The target is an XRE family transcriptional regulator from Pseudomonas.

Target sequence: MRHLVITGFYPDEKQDDSLQFELAVKDYELNQALAQLTESKTLEELEPGELELTEHQVRQVADLLKIDFPDGLEYFIGARAGA

Starting minibinder sequence: NILDRPPKQSLIKKGKRYNLYPLGREKDTATVLMVAEDLETGELKEAIMVIPRSEFEAAPDVGAFLQLIREFDKLVQ

This is the structural model for those sequences.
Amino acid sequence: MRHLVITGFYPDEKQDDSLQFELAVKDYELNQALAQLTESKTLEELEPGELELTEHQVRQVADLLKIDFPDGLEYFIGARAGA
Amino acid sequence: NILDRPPKQSLIKKGKRYNLYPLGREKDTATVLMVAEDLETGELKEAIMVIPRSEFEAAPDVGAFLQLIREFDKLVQ
Repeated sequence: MRHLVITGFYPDEKQDDSLQFELAVKDYELNQALAQLTESKTLEELEPGELELTEHQVRQVADLLKIDFPDGLEYFIGARAGA
Repeated sequence: NILDRPPKQSLIKKGKRYNLYPLGREKDTATVLMVAEDLETGELKEAIMVIPRSEFEAAPDVGAFLQLIREFDKLVQ
């Protein structure tokens, strides 16, 4: 089953590409909501690859998942194969 | 056409889509094509890069791909 993973990285100016935040979203209904929120698609319609979230989308995702995202990072969302 | 095939990795950042395509592989290196599309204008920038094979295999990792994007951006500035 496909699922979405959100990753966070420092901005380019830091020149440090190490992973600073990672959240795998396992719940099917949350994954469908995330796909709709970020790309206006179903989970099954998503293309492979990574999408940078806008600041507004980060806030919307934080509200959906009921979590806080650390400040000062840039966030990406992408689908992964089931594990 | 190479661009009709799925890329090894794809990432959208700051209004640009970066796609990485394999062109050829040797024992220790990979020759790749990176294409950046400006999503507002449709402008394409492209570069052929020769990278360590390990970096090509790591491209699905977002951090590793961000590093390749930084090198690409230096080439096409």

All structures and binding outcomes here come from computed models of the complex, not from measurements.

Round 1 makes Ser10Thr/Val62Met. The binder's Ser10, on its first strand, forms a backbone hydrogen bond with target Glu50, while Val62, on its second helix, rests against target Phe9, Glu50 and Phe76. This binder is predicted to bind far less avidly than the starting design, which is retained. Both new residues keep the old partners, so the contacts do not explain the drop.

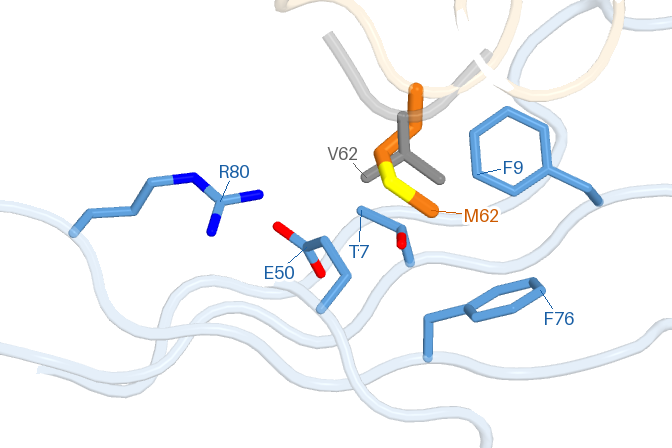
Val62Met, with the old side chain in gray, the new one in orange, and target residues including Phe9, Glu50 and Phe76 in blue. These views use one predicted model apiece and draw its polar contacts as dashes; the text follows the consensus of the predictions, so the two can differ.

Round 2 tries Leu11Ala/Ile12Phe on the binder's first strand. Leu11 touches target Glu50 and Phe76; Ile12 lies against target Leu51 and forms backbone hydrogen bonds with Glu50 and Glu52. The prediction flags this pair as probably much looser than the start. Phe12 preserves its position's contacts, but Ala11 no longer reaches Phe76, and that lost hydrophobic contact may be the cost.

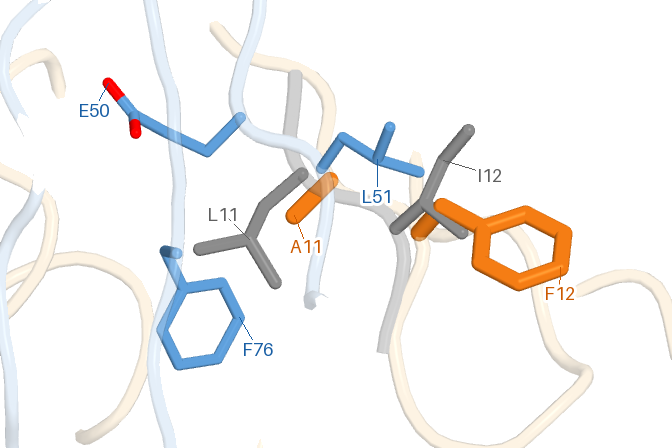
Leu11Ala/Ile12Phe beside target Glu50, Leu51 and Phe76.

Round 3 puts Gly63Phe/Gln67Asn into the binder's second helix. Gly63 only grazes target Phe9 and Asp17, and Gln67 just brushes that aspartate. The predicted direction for binding is steeply downward. The variant cannot be placed reliably on the target, so its contacts are unknown. An aromatic ring may not fit where glycine had no side chain.

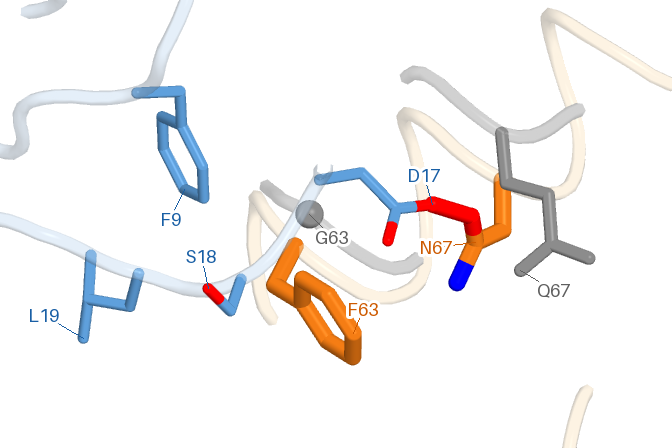
Gly63Phe/Gln67Asn near target Phe9, Asp17, Ser18 and Leu19.

Round 4 tests Ile12His/Lys13Tyr. The binder's Ile12 pairs with the target strand at Glu50 and Glu52 and touches Leu51, while Lys13 forms a salt bridge with target Asp12 and leans on Phe76. The variant is computed to lose much of its affinity. No dependable binding arrangement emerges. Tyrosine cannot replace lysine's charge, and histidine is more polar than isoleucine; either could matter.

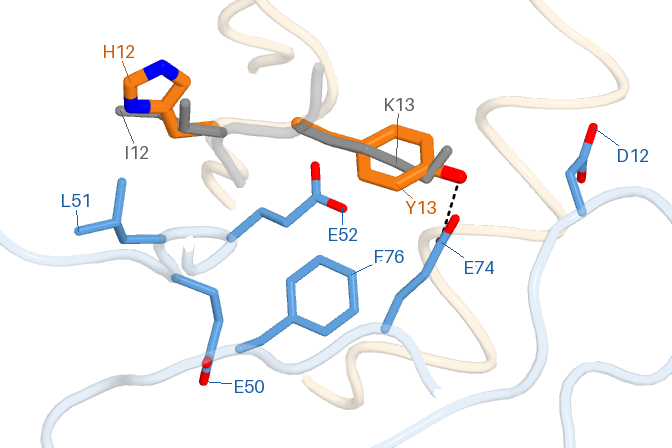
Ile12His/Lys13Tyr with target Asp12, Leu51, Phe76 and nearby glutamates.

Round 5 introduces Lys14Arg/Leu66Asp. Lys14, in a binder loop, hydrogen-bonds to target Glu52 and forms salt bridges with it and Glu74. Leu66, on the second helix, sits against target Phe9 and Phe76. The binder is expected to bind far less avidly than the best design so far. Its placement is uncertain, but arginine preserves the charge, so the likelier problem is an aspartate shedding water to face aromatic rings.

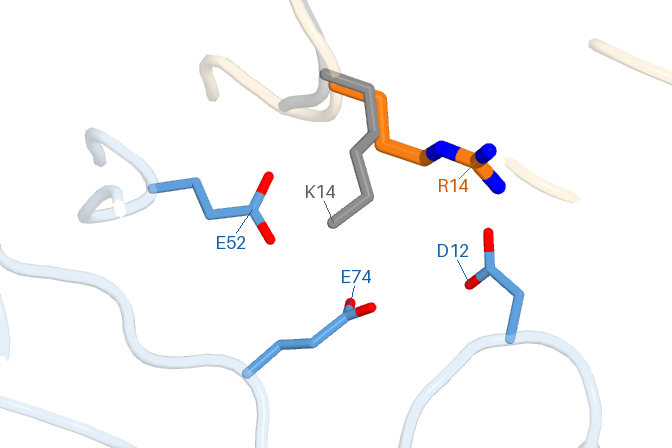
Lys14Arg near target Asp12, Glu52 and Glu74, with the variant overlaid on the earlier design's pose.

Round 6 combines Val62Arg/Gly63Gln. The binder's Val62 contacts target Phe9, Glu50 and Phe76, while Gly63 skims Phe9 and Asp17. Modelling marks the combination as probably far looser than the best design so far. It yields no trustworthy complex. Two long polar side chains may crowd a spot where the helix approaches a hydrophobic surface.

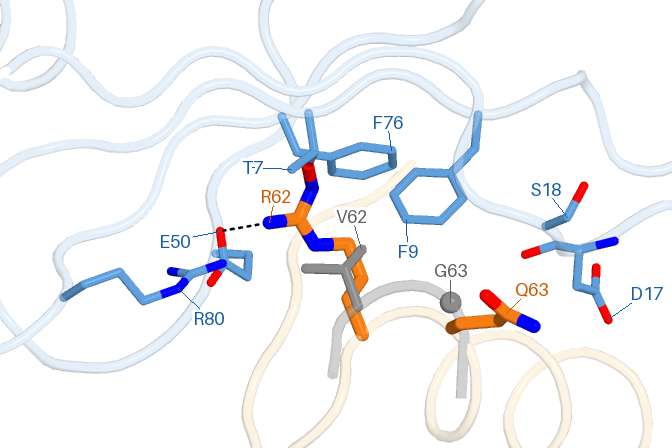
Val62Arg/Gly63Gln among target Phe9, Asp17, Glu50, Phe76 and Arg80.

Round 7 makes Leu66Trp/Arg70His along the binder's second helix. Leu66 meets target Phe9 and Phe76, and Arg70 forms a salt bridge with target Asp17. Predicted binding moves sharply downward. With no reliable pose, the reason is a guess: tryptophan may be too bulky, and the shorter, mostly neutral histidine is unlikely to sustain the salt bridge.

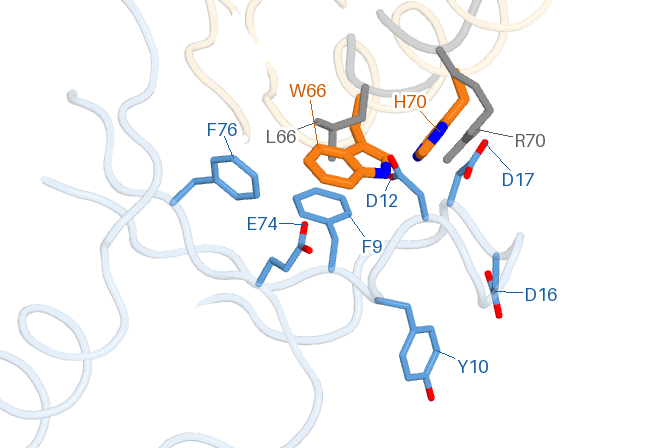
Leu66Trp/Arg70His facing target Phe9, Asp12, Asp17 and Phe76.

Round 8 tries Leu11Phe/Gln67Arg. The binder's Leu11 lies against target Glu50 and Phe76, while Gln67 hardly reaches target Asp17. The variant suffers a large loss of predicted affinity. Phe11 keeps the same partners, and Arg67 now presses against Asp17, which loses its salt bridge to binder Arg70. Either the rigid ring's fit or that exchange could be responsible; this round cannot separate them.

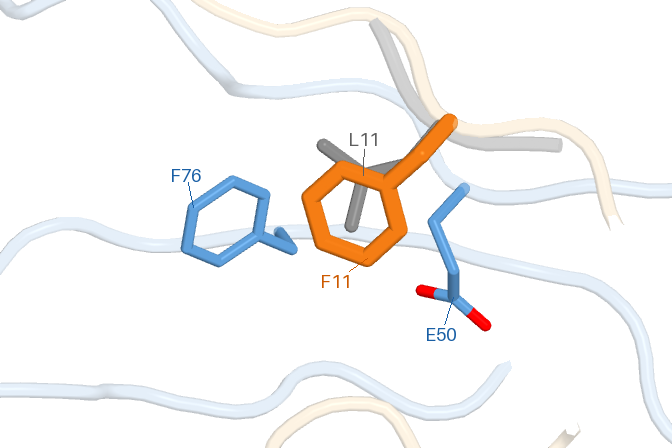
Leu11Phe next to target Glu50 and Phe76.

Round 9 tests Lys13Glu/Gln67Ala. The binder's Lys13 pairs with target Asp12 and touches Phe76, whereas Gln67 makes only glancing contact with target Asp17. By prediction, this binder should bind much less avidly than the best design so far. Its position on the target is unresolved. Charge reversal is a plausible cause, since Glu13 would face an aspartate that previously attracted lysine.

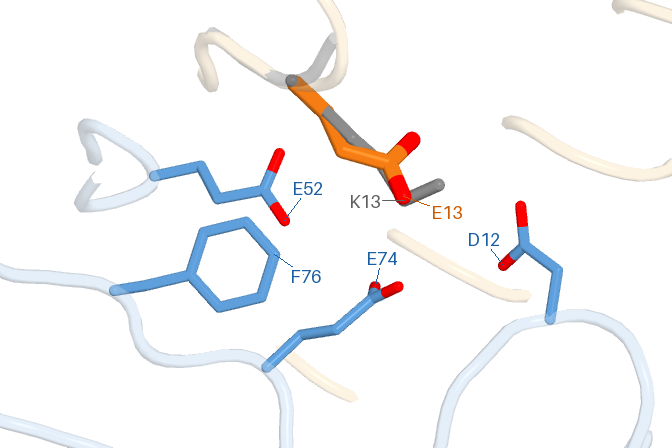
Lys13Glu near target Asp12, Glu52, Glu74 and Phe76, with the variant superimposed on the earlier design's pose.

Round 10 introduces Leu23Ile/Gln67Arg. Leu23, on the binder's second strand, has no consistent target contact, and Gln67 brushes target Asp17. The prediction flags this pair as probably tighter than the start, and both substitutions carry forward in the new best design so far. Ile23 still makes no steady contact. Arg67 settles against Asp17, while binder Arg70 gives up that aspartate and pairs with target Asp12.

Extra positive charge near an acidic loop may help, as may a subtle effect of isoleucine on the binder's fold, and neither substitution is tested alone. Because round 8 shares Gln67Arg and the same lost salt bridge, Phe11 now looks like the liability there.

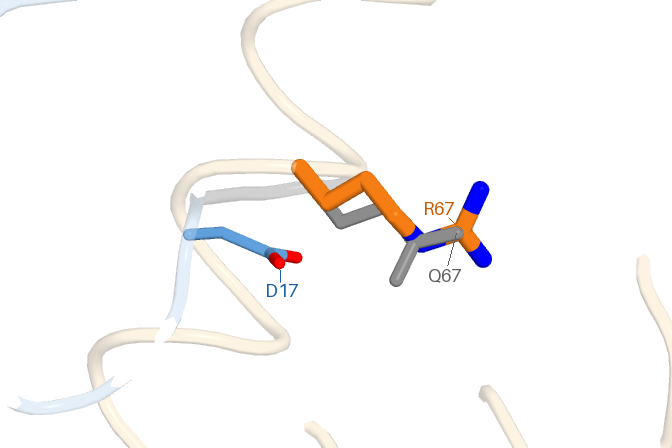
Gln67Arg beside target Asp17.

Round 11 adds Leu11Met/Leu66Thr to this design. Both binder leucines touch target Phe76, with Leu11 also meeting Glu50 and Leu66 meeting Phe9. The computed direction for binding is strongly downward. Met11 retains its position's contacts, but Thr66 leaves both rings and only grazes target Asp12 and Asp17, while binder Arg70 regains its bridge to Asp17. Lost packing at position 66 seems the likeliest explanation, as threonine is shorter and more polar than leucine.

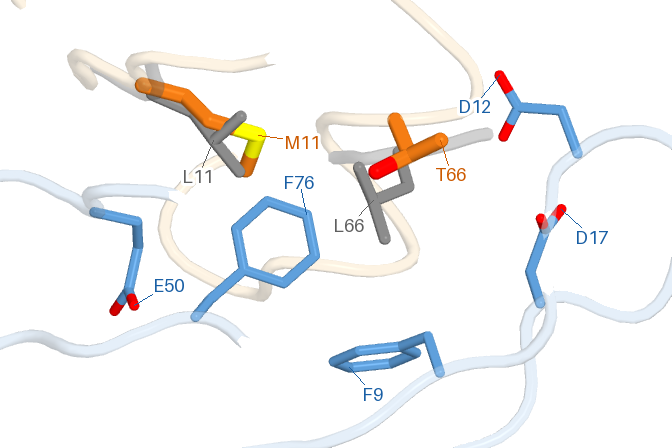
Leu11Met/Leu66Thr with target Phe9, Asp12, Asp17, Glu50 and Phe76.

Round 12 makes Ile12Tyr/Leu66Glu. The binder's Ile12 contacts target Leu51 and the backbone on either side of it, and Leu66 covers target Phe9 and Phe76. The variant is predicted to lose a great deal of affinity. No credible pose is found. As with aspartate earlier, a carboxylate probably suits the aromatic patch poorly, although tyrosine's bulk may contribute.

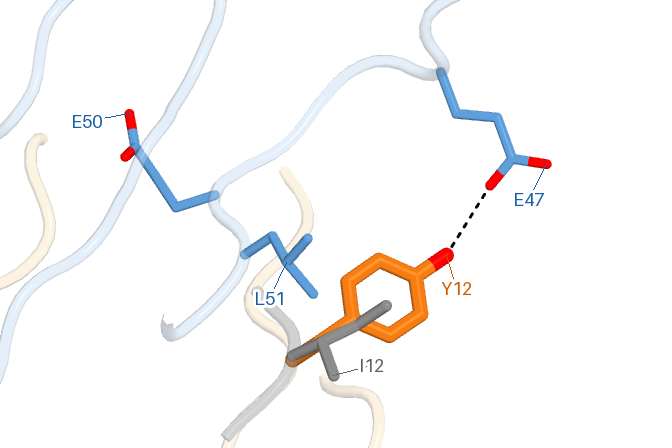
Ile12Tyr alongside target Glu47, Glu50 and Leu51.

Round 13 tries Leu66Glu/Arg70Asp. The binder's Leu66 rests on target Phe9 and Phe76, and Arg70 forms a salt bridge with target Asp12. This binder is expected to bind far less avidly than the best design so far. The modelled complex is too uncertain to read. The pair would remove hydrophobic packing and bring two negative charges toward target Asp12 and Asp17, plausibly replacing attraction with repulsion.

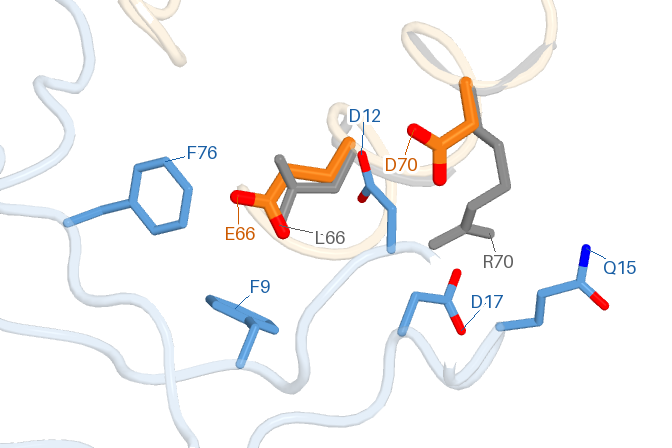
Leu66Glu/Arg70Asp near target Phe9, Asp12, Asp17 and Phe76, with the variant placed on the earlier design's pose.

Round 14 tests Leu66Val/Arg67His. The binder's Leu66 contacts target Phe9 and Phe76, while Arg67 lies against target Asp17. Modelling marks the pair as probably much looser than the best design so far. New contacts cannot be assigned. Valine is hydrophobic but may be too short to reach the rings, and it is less favorable in helices than leucine; histidine also gives up most of arginine's charge.

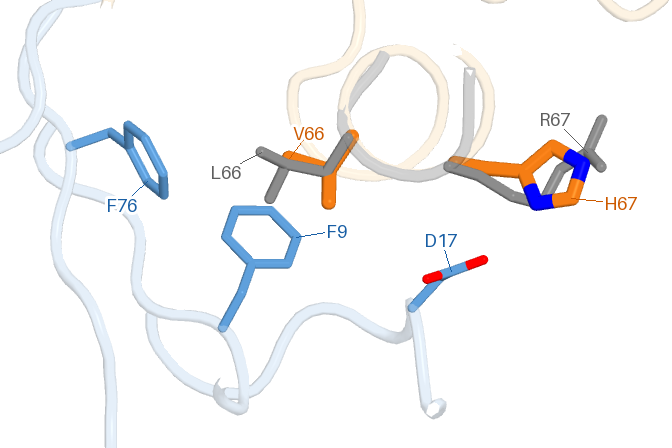
Leu66Val/Arg67His opposite target Phe9, Asp17 and Phe76.

Round 15 combines Val62Ala/Gly63Asn. The binder's Val62 nestles among target Phe9, Glu50 and Phe76, and Gly63 lightly meets Phe9 and Asp17. Predicted binding heads far downward. The binder finds no well-defined placement. Alanine may leave the hydrophobic contact underfilled, while asparagine adds polar bulk where there may be little room.

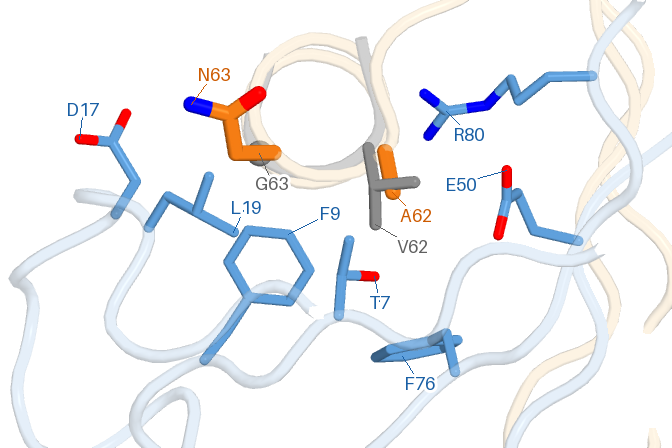
Val62Ala/Gly63Asn amid target Phe9, Asp17, Glu50 and Phe76.

Round 16 introduces Gly63Pro/Arg70Lys. The binder's Gly63 skims target Phe9 and Asp17, and Arg70 pairs with target Asp12. The variant loses much of its computed affinity. Pro63 makes fuller contact with Phe9 and Asp17, and Lys70 keeps the bridge to Asp12. Elsewhere, however, binder Lys13 loses its salt bridge to Asp12, and Lys14 loses its bridge to target Glu52. Proline may alter how the helix sits, or Lys70 may compete with Lys13, so that a local gain costs contacts farther away.

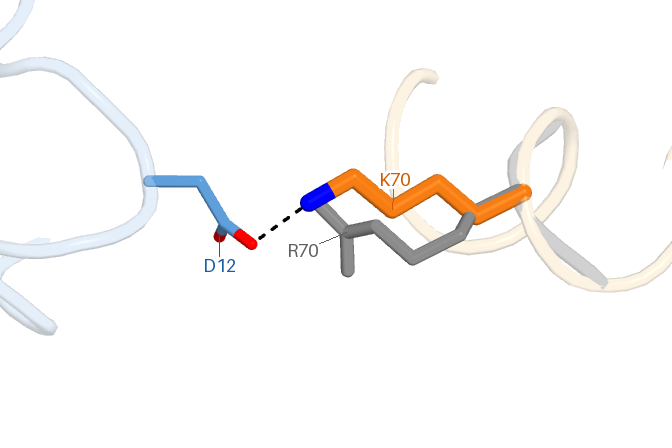
Arg70Lys beside target Asp12, with the old binder overlaid on the new pose.

Round 17 makes Leu11Met/Arg67Lys. The binder's Leu11 touches target Glu50 and Phe76, and Arg67 rests against target Asp17. This binder is predicted to bind more avidly than the best design so far and replaces it, carrying both substitutions forward with Ile23. Met11 keeps leucine's partners, while Lys67 only brushes Asp17. Binder Arg70 again forms a salt bridge with Asp17 and now touches target Gln15, although binder Lys13 loses a bridge to target Glu74.

Flexible methionine may adapt well to Phe76, and lysine may leave Asp17 free for Arg70 while preserving positive charge. The credit cannot be divided, but the result strengthens the suspicion that Thr66 drives the loss in round 11, which also contains Met11.

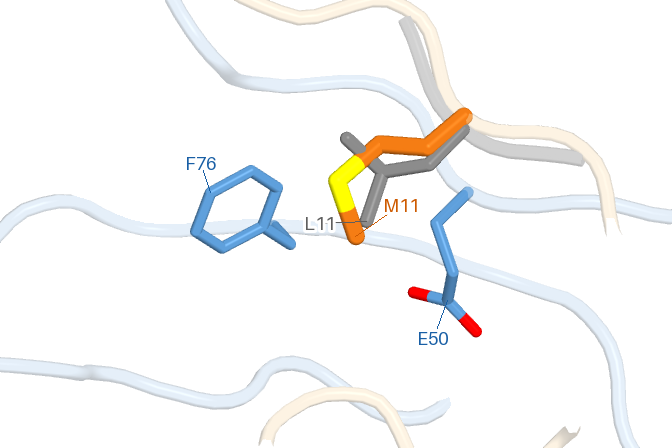
Leu11Met against target Glu50 and Phe76.

Round 18 tries Gln9His/Lys13Val on the binder's first strand. Gln9 scarcely contacts target Gly49 and Glu50, while Lys13 bridges to target Asp12 and lies on Phe76. The prediction flags the pair as probably far looser than the best design so far. No reliable arrangement results. Valine has neither lysine's reach nor its charge, which probably matters more than the peripheral change at position 9.

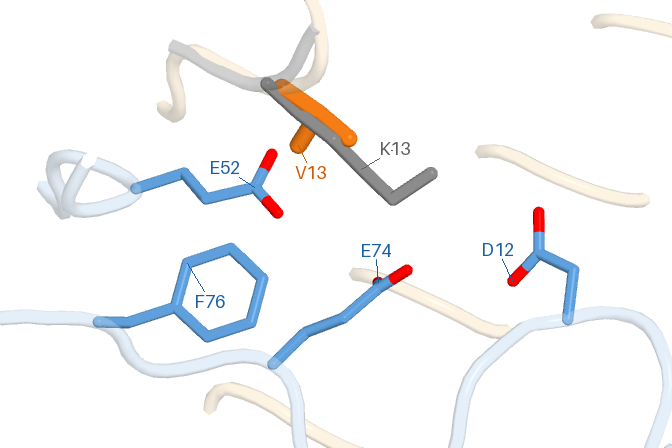
Lys13Val near target Asp12, Glu52, Glu74 and Phe76.

Round 19 tests Ile12Val/Lys13Glu. The binder's Ile12 touches target Leu51 and hydrogen-bonds to the backbone of Glu50 and Glu52, while Lys13 engages target Asp12 and Phe76. The expected direction for binding is steeply downward. The pose is again uncertain. Valine removes only a methyl group, so suspicion falls on the negative charge introduced beside acidic target residues, as in round 9.

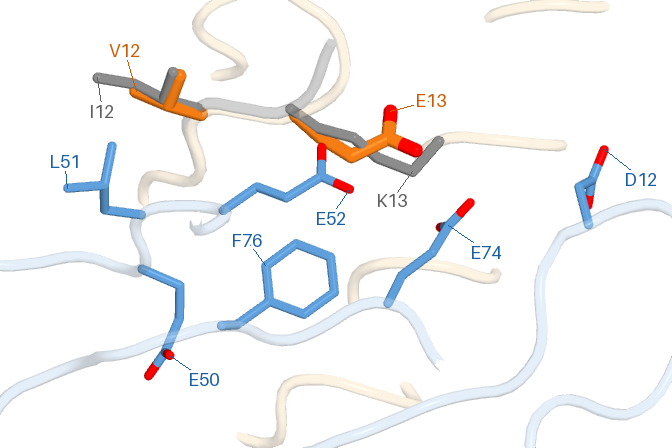
Ile12Val/Lys13Glu with target Asp12, Leu51, Glu52, Glu74 and Phe76.

The best design overall comes from round 17. It differs from the start by Leu11Met/Leu23Ile/Gln67Lys and is predicted to bind far more tightly, with a confidently modelled interface.

Final sequence: NILDRPPKQSMIKKGKRYNLYPIGREKDTATVLMVAEDLETGELKEAIMVIPRSEFEAAPDVGAFLKLIREFDKLVQ

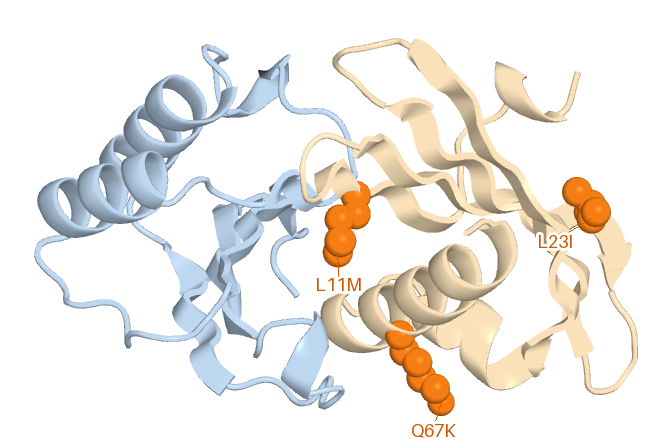
The whole final complex, with the target in pale blue, the binder in pale orange, and side chains that differ from the start as orange spheres.

The predictions favor a binder that pairs with a target strand, covers an aromatic patch and meets the surrounding acidic residues with positive charge. Binder Ser10 and Ile12 supply the backbone hydrogen bonds along target Glu50 to Glu52, with Ile12 also touching Leu51. The patch formed by target Phe9 and Phe76 appears to prefer medium-sized, nonaromatic hydrophobic side chains on the binder: methionine or leucine at 11, valine at 62 and leucine at 66, with glycine retained at 63.

Around that core, the models favor long, positively charged side chains: binder Lys13 for target Asp12, Lys14 for target Glu52 and Glu74, and Arg70 for the target loop at Gln15 and Asp17. Both improved designs also have a basic residue at 67 and isoleucine at 23.

The predictions argue against acidic residues at binder positions 13, 66 and 70, against removing the charge at 13, against alanine or phenylalanine at 11, and against resizing 62, 63 or 66. Because every round changes two residues, these preferences are inferred from patterns across variants, and they are best supported at positions 13 and 66.